Designing a nanobody against a toxin-antitoxin translational repressor

The target is the cytotoxic translational repressor of a toxin-antitoxin stability system from Halanaeroarchaeum sulfurireducens.

Target sequence: MNFEKHIYHQLYLLVIDGTQSMADIEFTDKARAQLNELEDETSERILNKLKEVQDWPGHYLERLQGYPFYKIRVGDYRVIVDWEKEEKAIYVHNVGHRRNVYK

Starting nanobody, numbered sequentially along the chain: QVQLVQSGGGLVQAGGSLRLSCAASVRISKIRFMGWYRQAPGKQRELVADIASNGLIIYADSGKGRFTISRDNAKNTVYLQMNRLKPEDTAVYYCHAGGLQGAGPSAWGQGTQVTVSS

Every structure and every effect of an edit described here is inferred by computation, and none is measured.

The first variant carries L56G, I57E, I58H and Y59D in the binder's CDR2 loop and is flagged for a large predicted loss of affinity. In the starting design, binder L56 rests against target I25 and K51, and binder I58 against target F27, while positions 57 and 59 only graze the target. The variant has no reliable pose. Stripping hydrophobic cover from the target's I25–F27 strand is a plausible cause, though the two added acids could also be repelled by target E26. The starting design remains the best design so far.

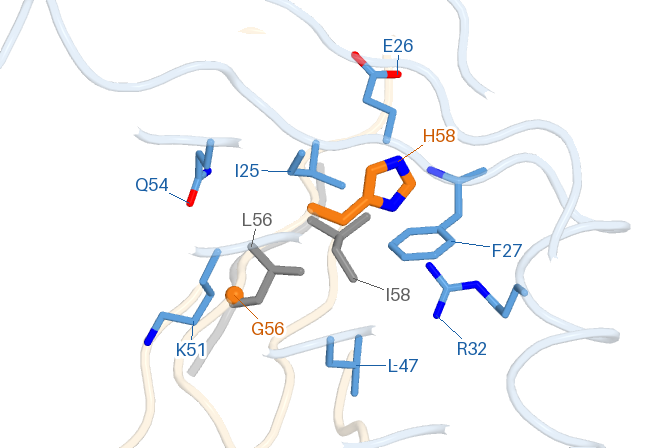
Binder edits I58H and L56G on the earlier pose near target I25, F27 and K51, with old side chains gray, new ones orange and target residues blue. In every panel, a dashed line is a polar contact in that particular model; a bond that most other predictions lack is treated as absent in the text.

Next come A52F, S53F and I58F, all in CDR2, and they improve predicted affinity. Binder A52 touches only target L47, whereas F52 also reaches target F27 and R32. Binder S53 hardly meets the target, but F53 lies against its E44, L47 and N48. Binder F58 keeps the contact with target F27 and adds D29 and R32. The pose shifts, and binder R32 gives up its hydrogen bonds to the target backbone at L35, N36 and L38. Broad rings can cover both hydrophobic residues and the carbon stems of charged ones, which probably outweighs that loss. All three edits are carried forward.

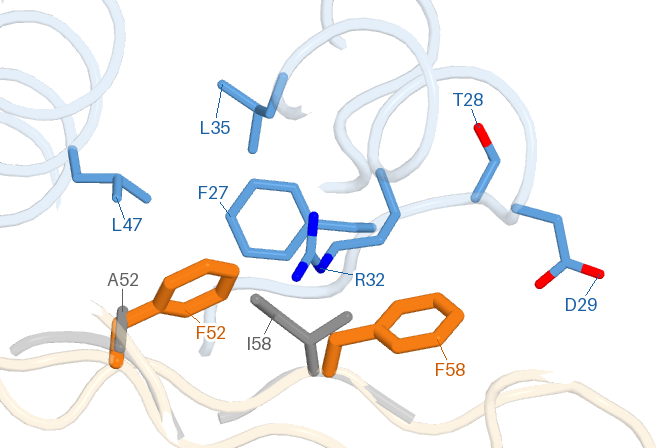
Binder edits I58F and A52F, with the two binders superimposed, beside target F27, D29, R32 and L47.

For D50N with F52Y in CDR2, the predicted effect on binding is strongly unfavorable. Binder D50 forms a salt bridge with target R32, and binder F52 sits against that same arginine and target F27 and L47. No dependable pose emerges. Asparagine removes the bridge's negative charge, and tyrosine brings a hydroxyl into a largely hydrophobic spot, so either could be responsible. Neither is kept.

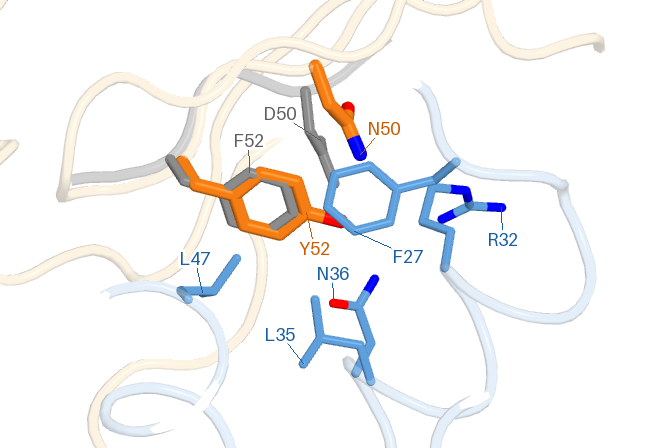
Binder edits F52Y and D50N near target F27, R32 and L47.

The binder bearing R32H in CDR1 and L100R in CDR3 is predicted to outperform the best design so far. Binder H32 trades the arginine's salt bridge with target D40 for a hydrogen bond to target S43, and nestles against S43 and E44. Binder L100 has no consistent contact, while R100 brushes target D40 and E44. Binder L56 also gains target L47, and binder F52 slips off target F27. Histidine may fit this helix better while the positive charge, now on CDR3, still faces its acids. Both edits are carried forward.

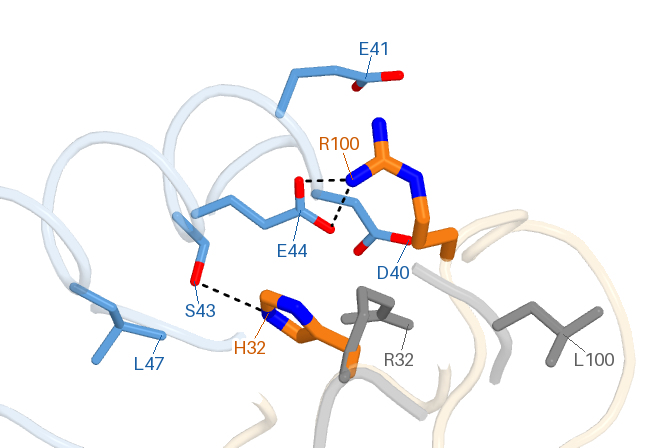
Binder edits R32H and L100R near target D40, S43 and E44.

F33I in CDR1, together with F52L and R100E, is flagged for a large predicted drop in affinity. Binder F33 only skims target R32 and N36, but binder F52 presses on target R32 and L47. The variant cannot be placed with confidence. Leucine offers less surface than the ring, and glutamate at 100 would put a negative charge near target D40 and E44. Both are reasonable suspects, and the edits are dropped.

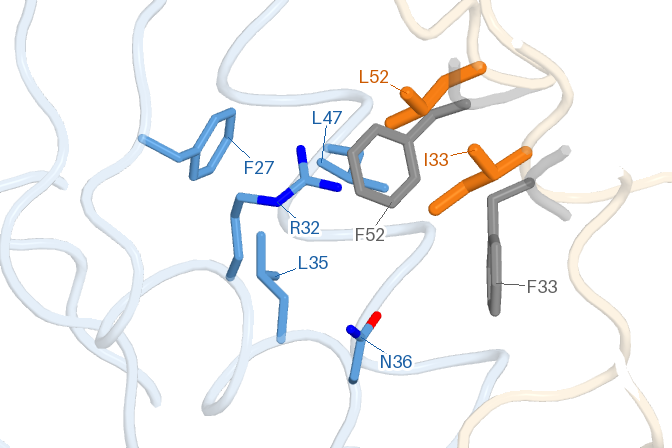
Binder edits F52L and F33I near target R32, N36 and L47.

The combination of F52K, F58G and G102L greatly weakens predicted affinity. Binder F52 and F58 both lean on target R32, while G102 in CDR3 has no lasting contact. The variant finds no settled pose. Lysine would bring a positive charge up to the target's arginine, and glycine leaves nothing to cover target F27, so the CDR2 edits are the likelier cause. None is retained.

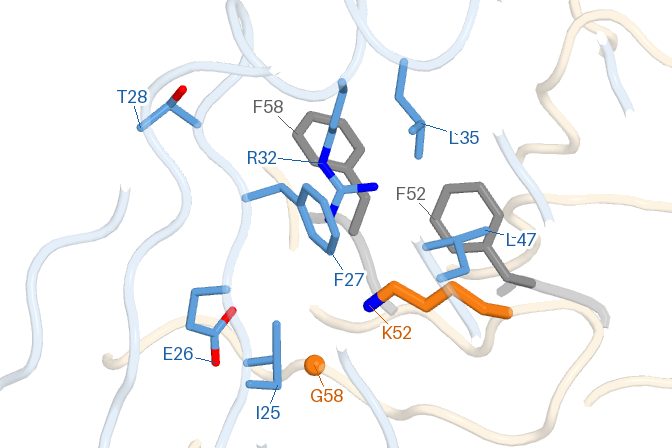
Binder edits F52K and F58G near target F27, R32 and L47.

For G55Y in CDR2 with R100T and G102Y in CDR3, the prediction is strongly unfavorable. Binder G55 just grazes target K51, R100 is only lightly engaged, and G102 has no regular partner, yet the pose becomes uncertain. These sparse contacts do not explain the result. Glycine may permit a loop shape that tyrosine cannot, or the charge at 100 may matter. The best design so far stands.

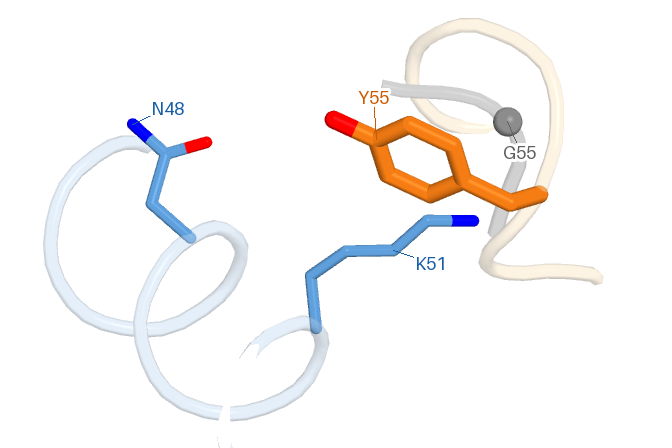
Binder edit G55Y on the earlier pose, near target N48 and K51.

The binder bearing F53Y, L56I and F58Y is predicted to fall far short of the best design so far. These look like mild edits, but each alters a well-used contact. Binder F53 lies along target E44, L47 and N48, binder L56 touches target I25, F27, L47 and K51, and binder F58 covers target F27, D29 and R32. With no trustworthy pose, one can only suspect that added hydroxyls or a shifted branch disturb a close fit. The variant is discarded.

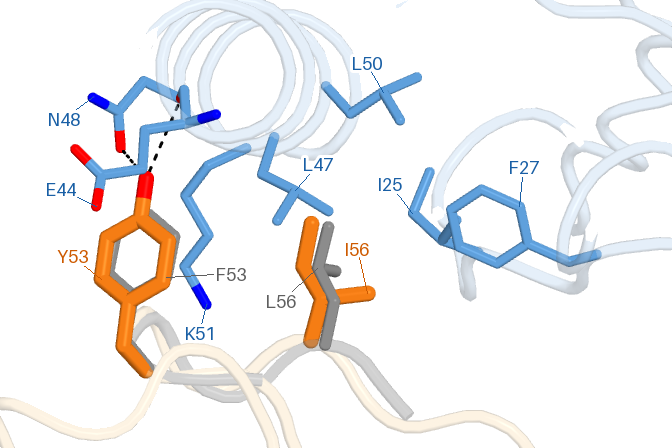
Binder edits L56I and F53Y among target I25, F27, E44, L47 and N48.

F53Y and L56I, this time with R100L, are flagged for a large predicted affinity loss. Again no pose is reliable, even with binder F58 intact, so F58Y is not needed for such a setback. The shared pair may be at fault, but removing the arginine near target D40 and E44 is another candidate. These edits are also set aside.

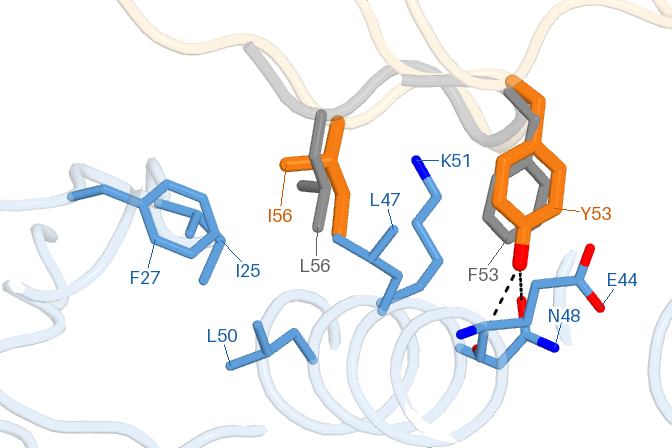
Binder edits L56I and F53Y near target I25, E44, L47 and K51.

Pairing F58N with G99E in CDR3 weakens predicted affinity. Binder N58 still touches target F27 and R32 but no longer D29, and binder L56 loses target F27. Binder E99, like the glycine, only brushes target D40. The smaller, polar asparagine probably covers this patch less well, and a new acid near target D40 may add to the cost. Neither edit goes forward.

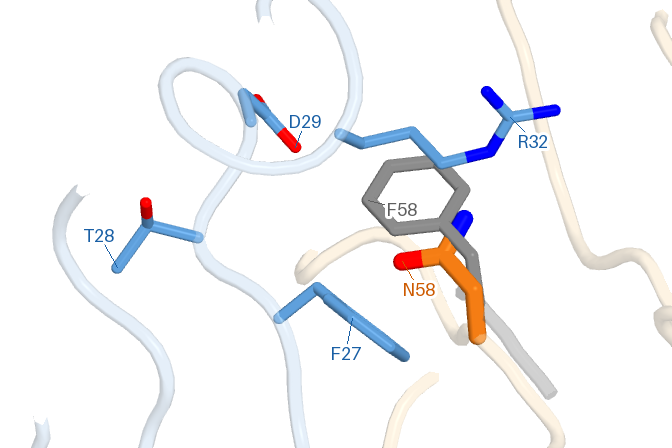
Binder edit F58N beside target F27, D29 and R32.

For K30S in CDR1 with L56I and F58Y, the predicted effect is strongly unfavorable. Binder position 30 has no stable contact either way. Binder I56 keeps the leucine's partners and adds target L50, while binder Y58 stays on target F27 and R32 and hydrogen bonds to D29. The visible cost is that binder H32 no longer rests against target S43. That hardly explains so large a decline, and it shows that extra contacts need not mean a better design. The edits are dropped.

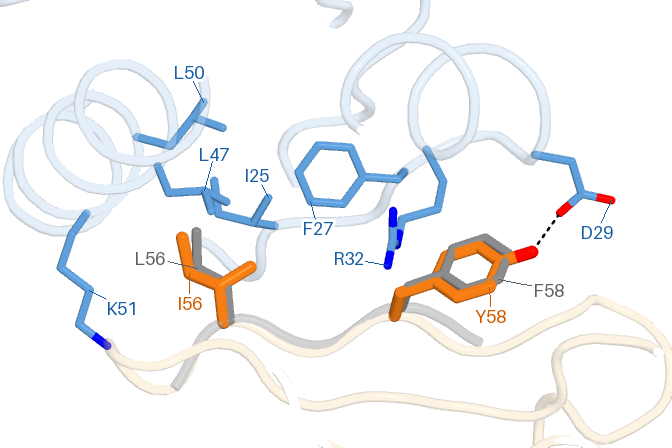
Binder edits L56I and F58Y near target F27, D29, R32 and L50.

The binder bearing F52L, L56I, F58L and R100K is predicted to do far worse than the best design so far. Each edit preserves hydrophobicity or charge, yet no clear pose results. The two rings that flank target R32 become leucines, so shape and surface area may matter here beyond hydrophobicity, although four simultaneous edits leave the cause open. None is kept.

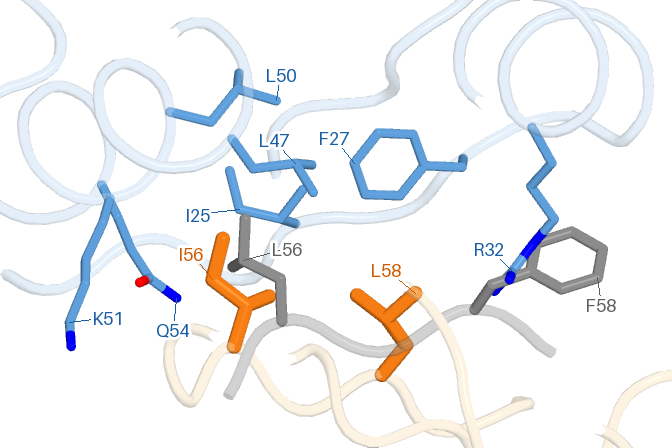
Binder edits L56I and F58L near target I25, F27, R32 and L47.

F33P, F52L and L56R are flagged for a large predicted fall in affinity. The variant has no convincing pose. Arginine at 56 would put a charge against target I25, F27 and L47, close to the like-charged K51. The ring at binder 52 is lost too, and proline could distort the backbone beside binder H32. The best design so far is unchanged.

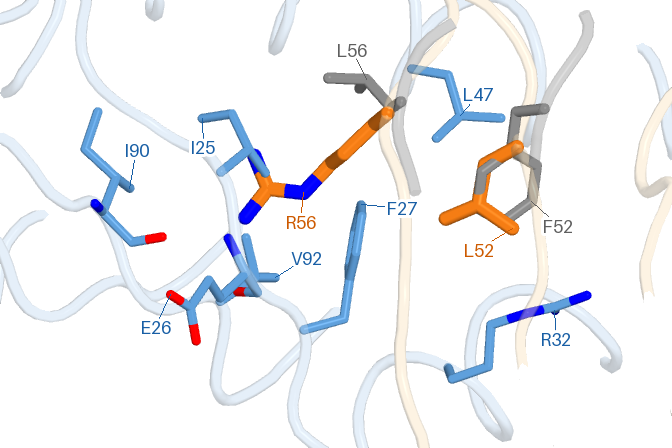
Binder edits L56R and F52L on the earlier pose, near target I25, F27, R32 and L47.

L56Y with R100K sharply weakens predicted affinity. Binder L56 fits between the target's I25–F27 strand and the helix bearing L47 and K51, and the variant cannot be positioned reliably. Tyrosine may be too bulky for that space. Lysine keeps the charge at 100 but has less reach and fewer hydrogen-bond donors than arginine, so it may contribute. Both edits are discarded.

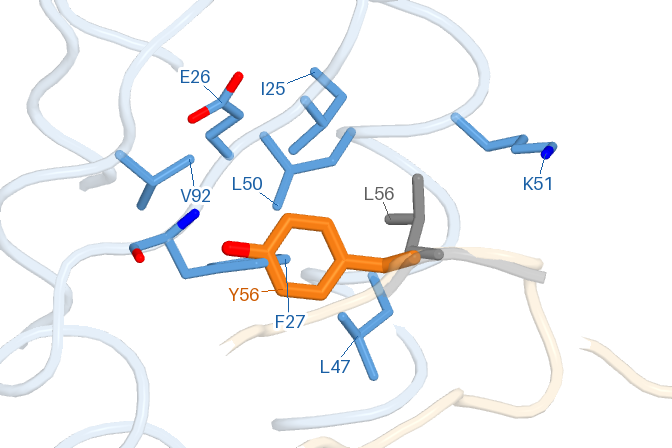
Binder edit L56Y on the earlier pose, among target I25, F27, L47 and K51.

For I57K and Y59E in CDR2 with Q101R and G102T in CDR3, the predicted effect is favorable. The edited positions stay peripheral: binder 57 grazes target I25 and F27, binder 101 grazes target D40, and 59 and 102 have no persistent contact. The differences appear elsewhere. Binder framework residue L47 now meets target R32, and binder D61 makes a backbone hydrogen bond with target D29. Binder F52 regains target F27 as binder L56 loses it. The binder may be settling differently, perhaps helped by more positive charge near target D40, but no single edit can be credited. All four are carried forward.

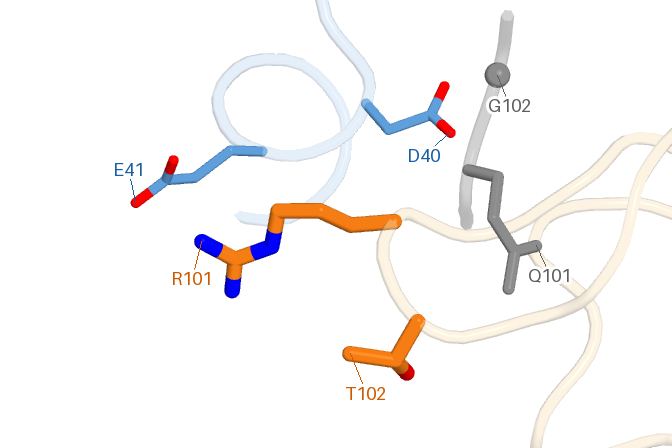
Binder edits Q101R and G102T near target D40 and E41.

The binder bearing F33Y, F53Y, L56I and R101Q is predicted to underperform the best design so far. Binder Y53 hydrogen bonds to target N48 and the backbone of E44 but leaves target L47. Binder I56 adds target F27 and L50, binder Q101 gains a backbone hydrogen bond with target D40, and binder Y33 remains marginal. Meanwhile binder F52 loses target F27, and binder H32 no longer rests against target S43. The new hydrogen bonds apparently do not repay the lost packing or charge. The edits are not retained.

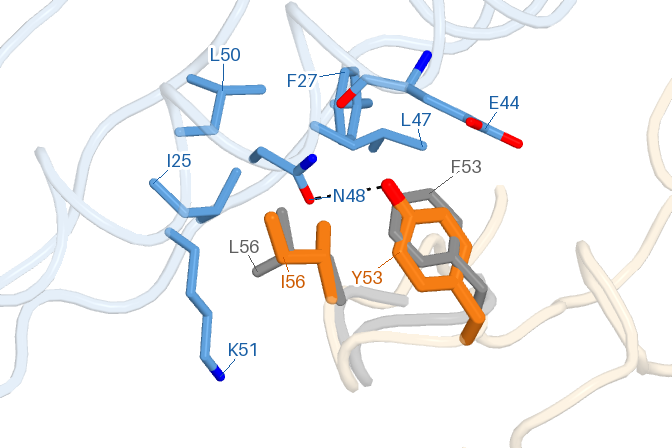
Binder edits L56I and F53Y near target F27, E44, L47, N48 and L50.

F33W, F53W and G99H are flagged for a predicted affinity loss. Binder W53 keeps target E44 and L47 but loses N48, and binder W33 and H99 make only glancing contact. Binder H32 switches its hydrogen bond from target S43 to E44, and binder F52 again leaves target F27. The larger rings may nudge their neighbors out of place. The variant is set aside.

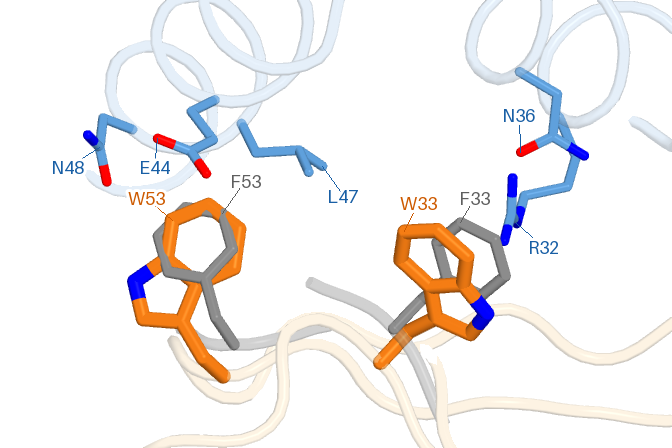
Binder edits F53W and F33W near target R32, E44, L47 and N48.

Combining F33I, D50L and F53Y greatly weakens predicted affinity. No pose can be trusted. Leucine cannot replace the salt bridge from binder D50 to target R32, which echoes the D50N variant, though the edits at 33 and 53 have also appeared in weaker variants. None goes forward.

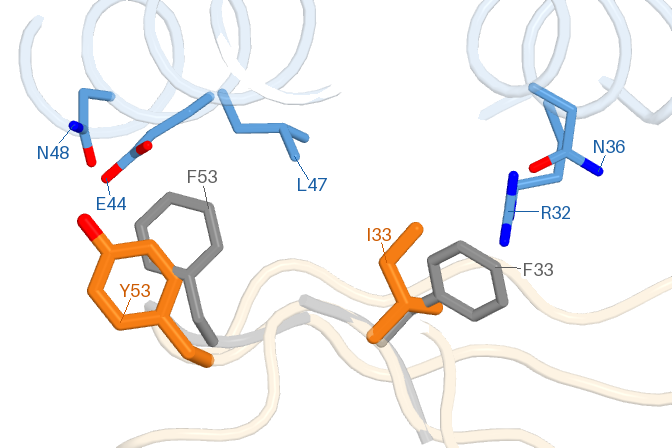
Binder edits F53Y and F33I on the earlier pose, near target R32, N36, E44 and L47.

For F33S, F52S, F53H and F58G, the prediction is strongly unfavorable. Four phenylalanines give way to smaller or more polar residues, and the variant has no well-defined pose. This removes much of the binder's cover over target F27, R32 and L47, which probably accounts for the result. The edits are dropped.

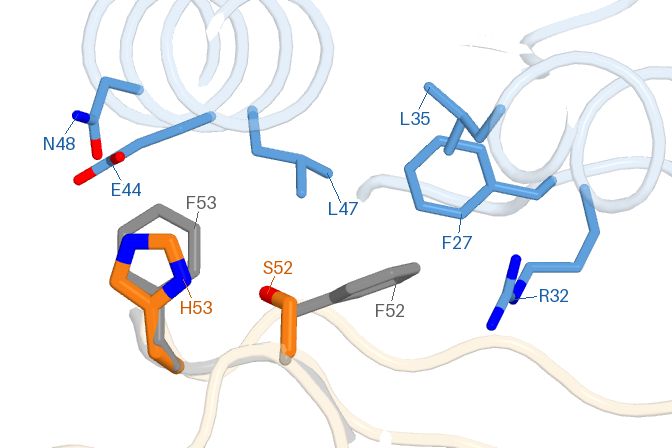
Binder edits F52S and F53H on the earlier pose, near target F27, R32, E44 and L47.

The best design overall carries R32H, A52F, S53F, I57K, I58F, Y59E, L100R, Q101R and G102T. It is predicted to bind far better than the starting nanobody, and its modelled interface is confident.

Final sequence: QVQLVQSGGGLVQAGGSLRLSCAASVRISKIHFMGWYRQAPGKQRELVADIFFNGLKFEADSGKGRFTISRDNAKNTVYLQMNRLKPEDTAVYYCHAGGRRTAGPSAWGQGTQVTVSS

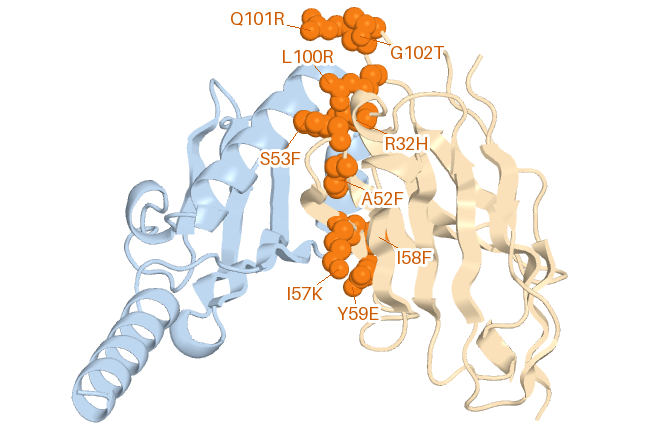
The whole final complex, with the target pale blue, the binder pale orange and side chains that differ from the start as orange spheres.

For this target, the predictions favor a hydrophobic CDR2 spread over I25, F27, L47 and the stem of R32. That means phenylalanine at binder 52, 53 and 58 and leucine at 56. Around this core, they favor binder D50 paired with target R32, and binder H32 hydrogen bonded to target S43. They also favor arginines in CDR3 facing the target's acidic D40 and E44, with binder R100 forming a salt bridge to E44 in the final model. Two untested residues complete the rim: binder N54 hydrogen bonds with the target helix at L47 and K51, and binder K64 pairs with target E26.

The predictions disfavor shrinking the three CDR2 rings or making them polar, neutralizing binder D50, and placing acids in CDR3 near target D40. Even close substitutes, such as tyrosine for those phenylalanines, isoleucine at 56 or lysine at 100, appear only in weaker variants. Because every variant combines several edits, these preferences are better supported as a pattern than for any one residue.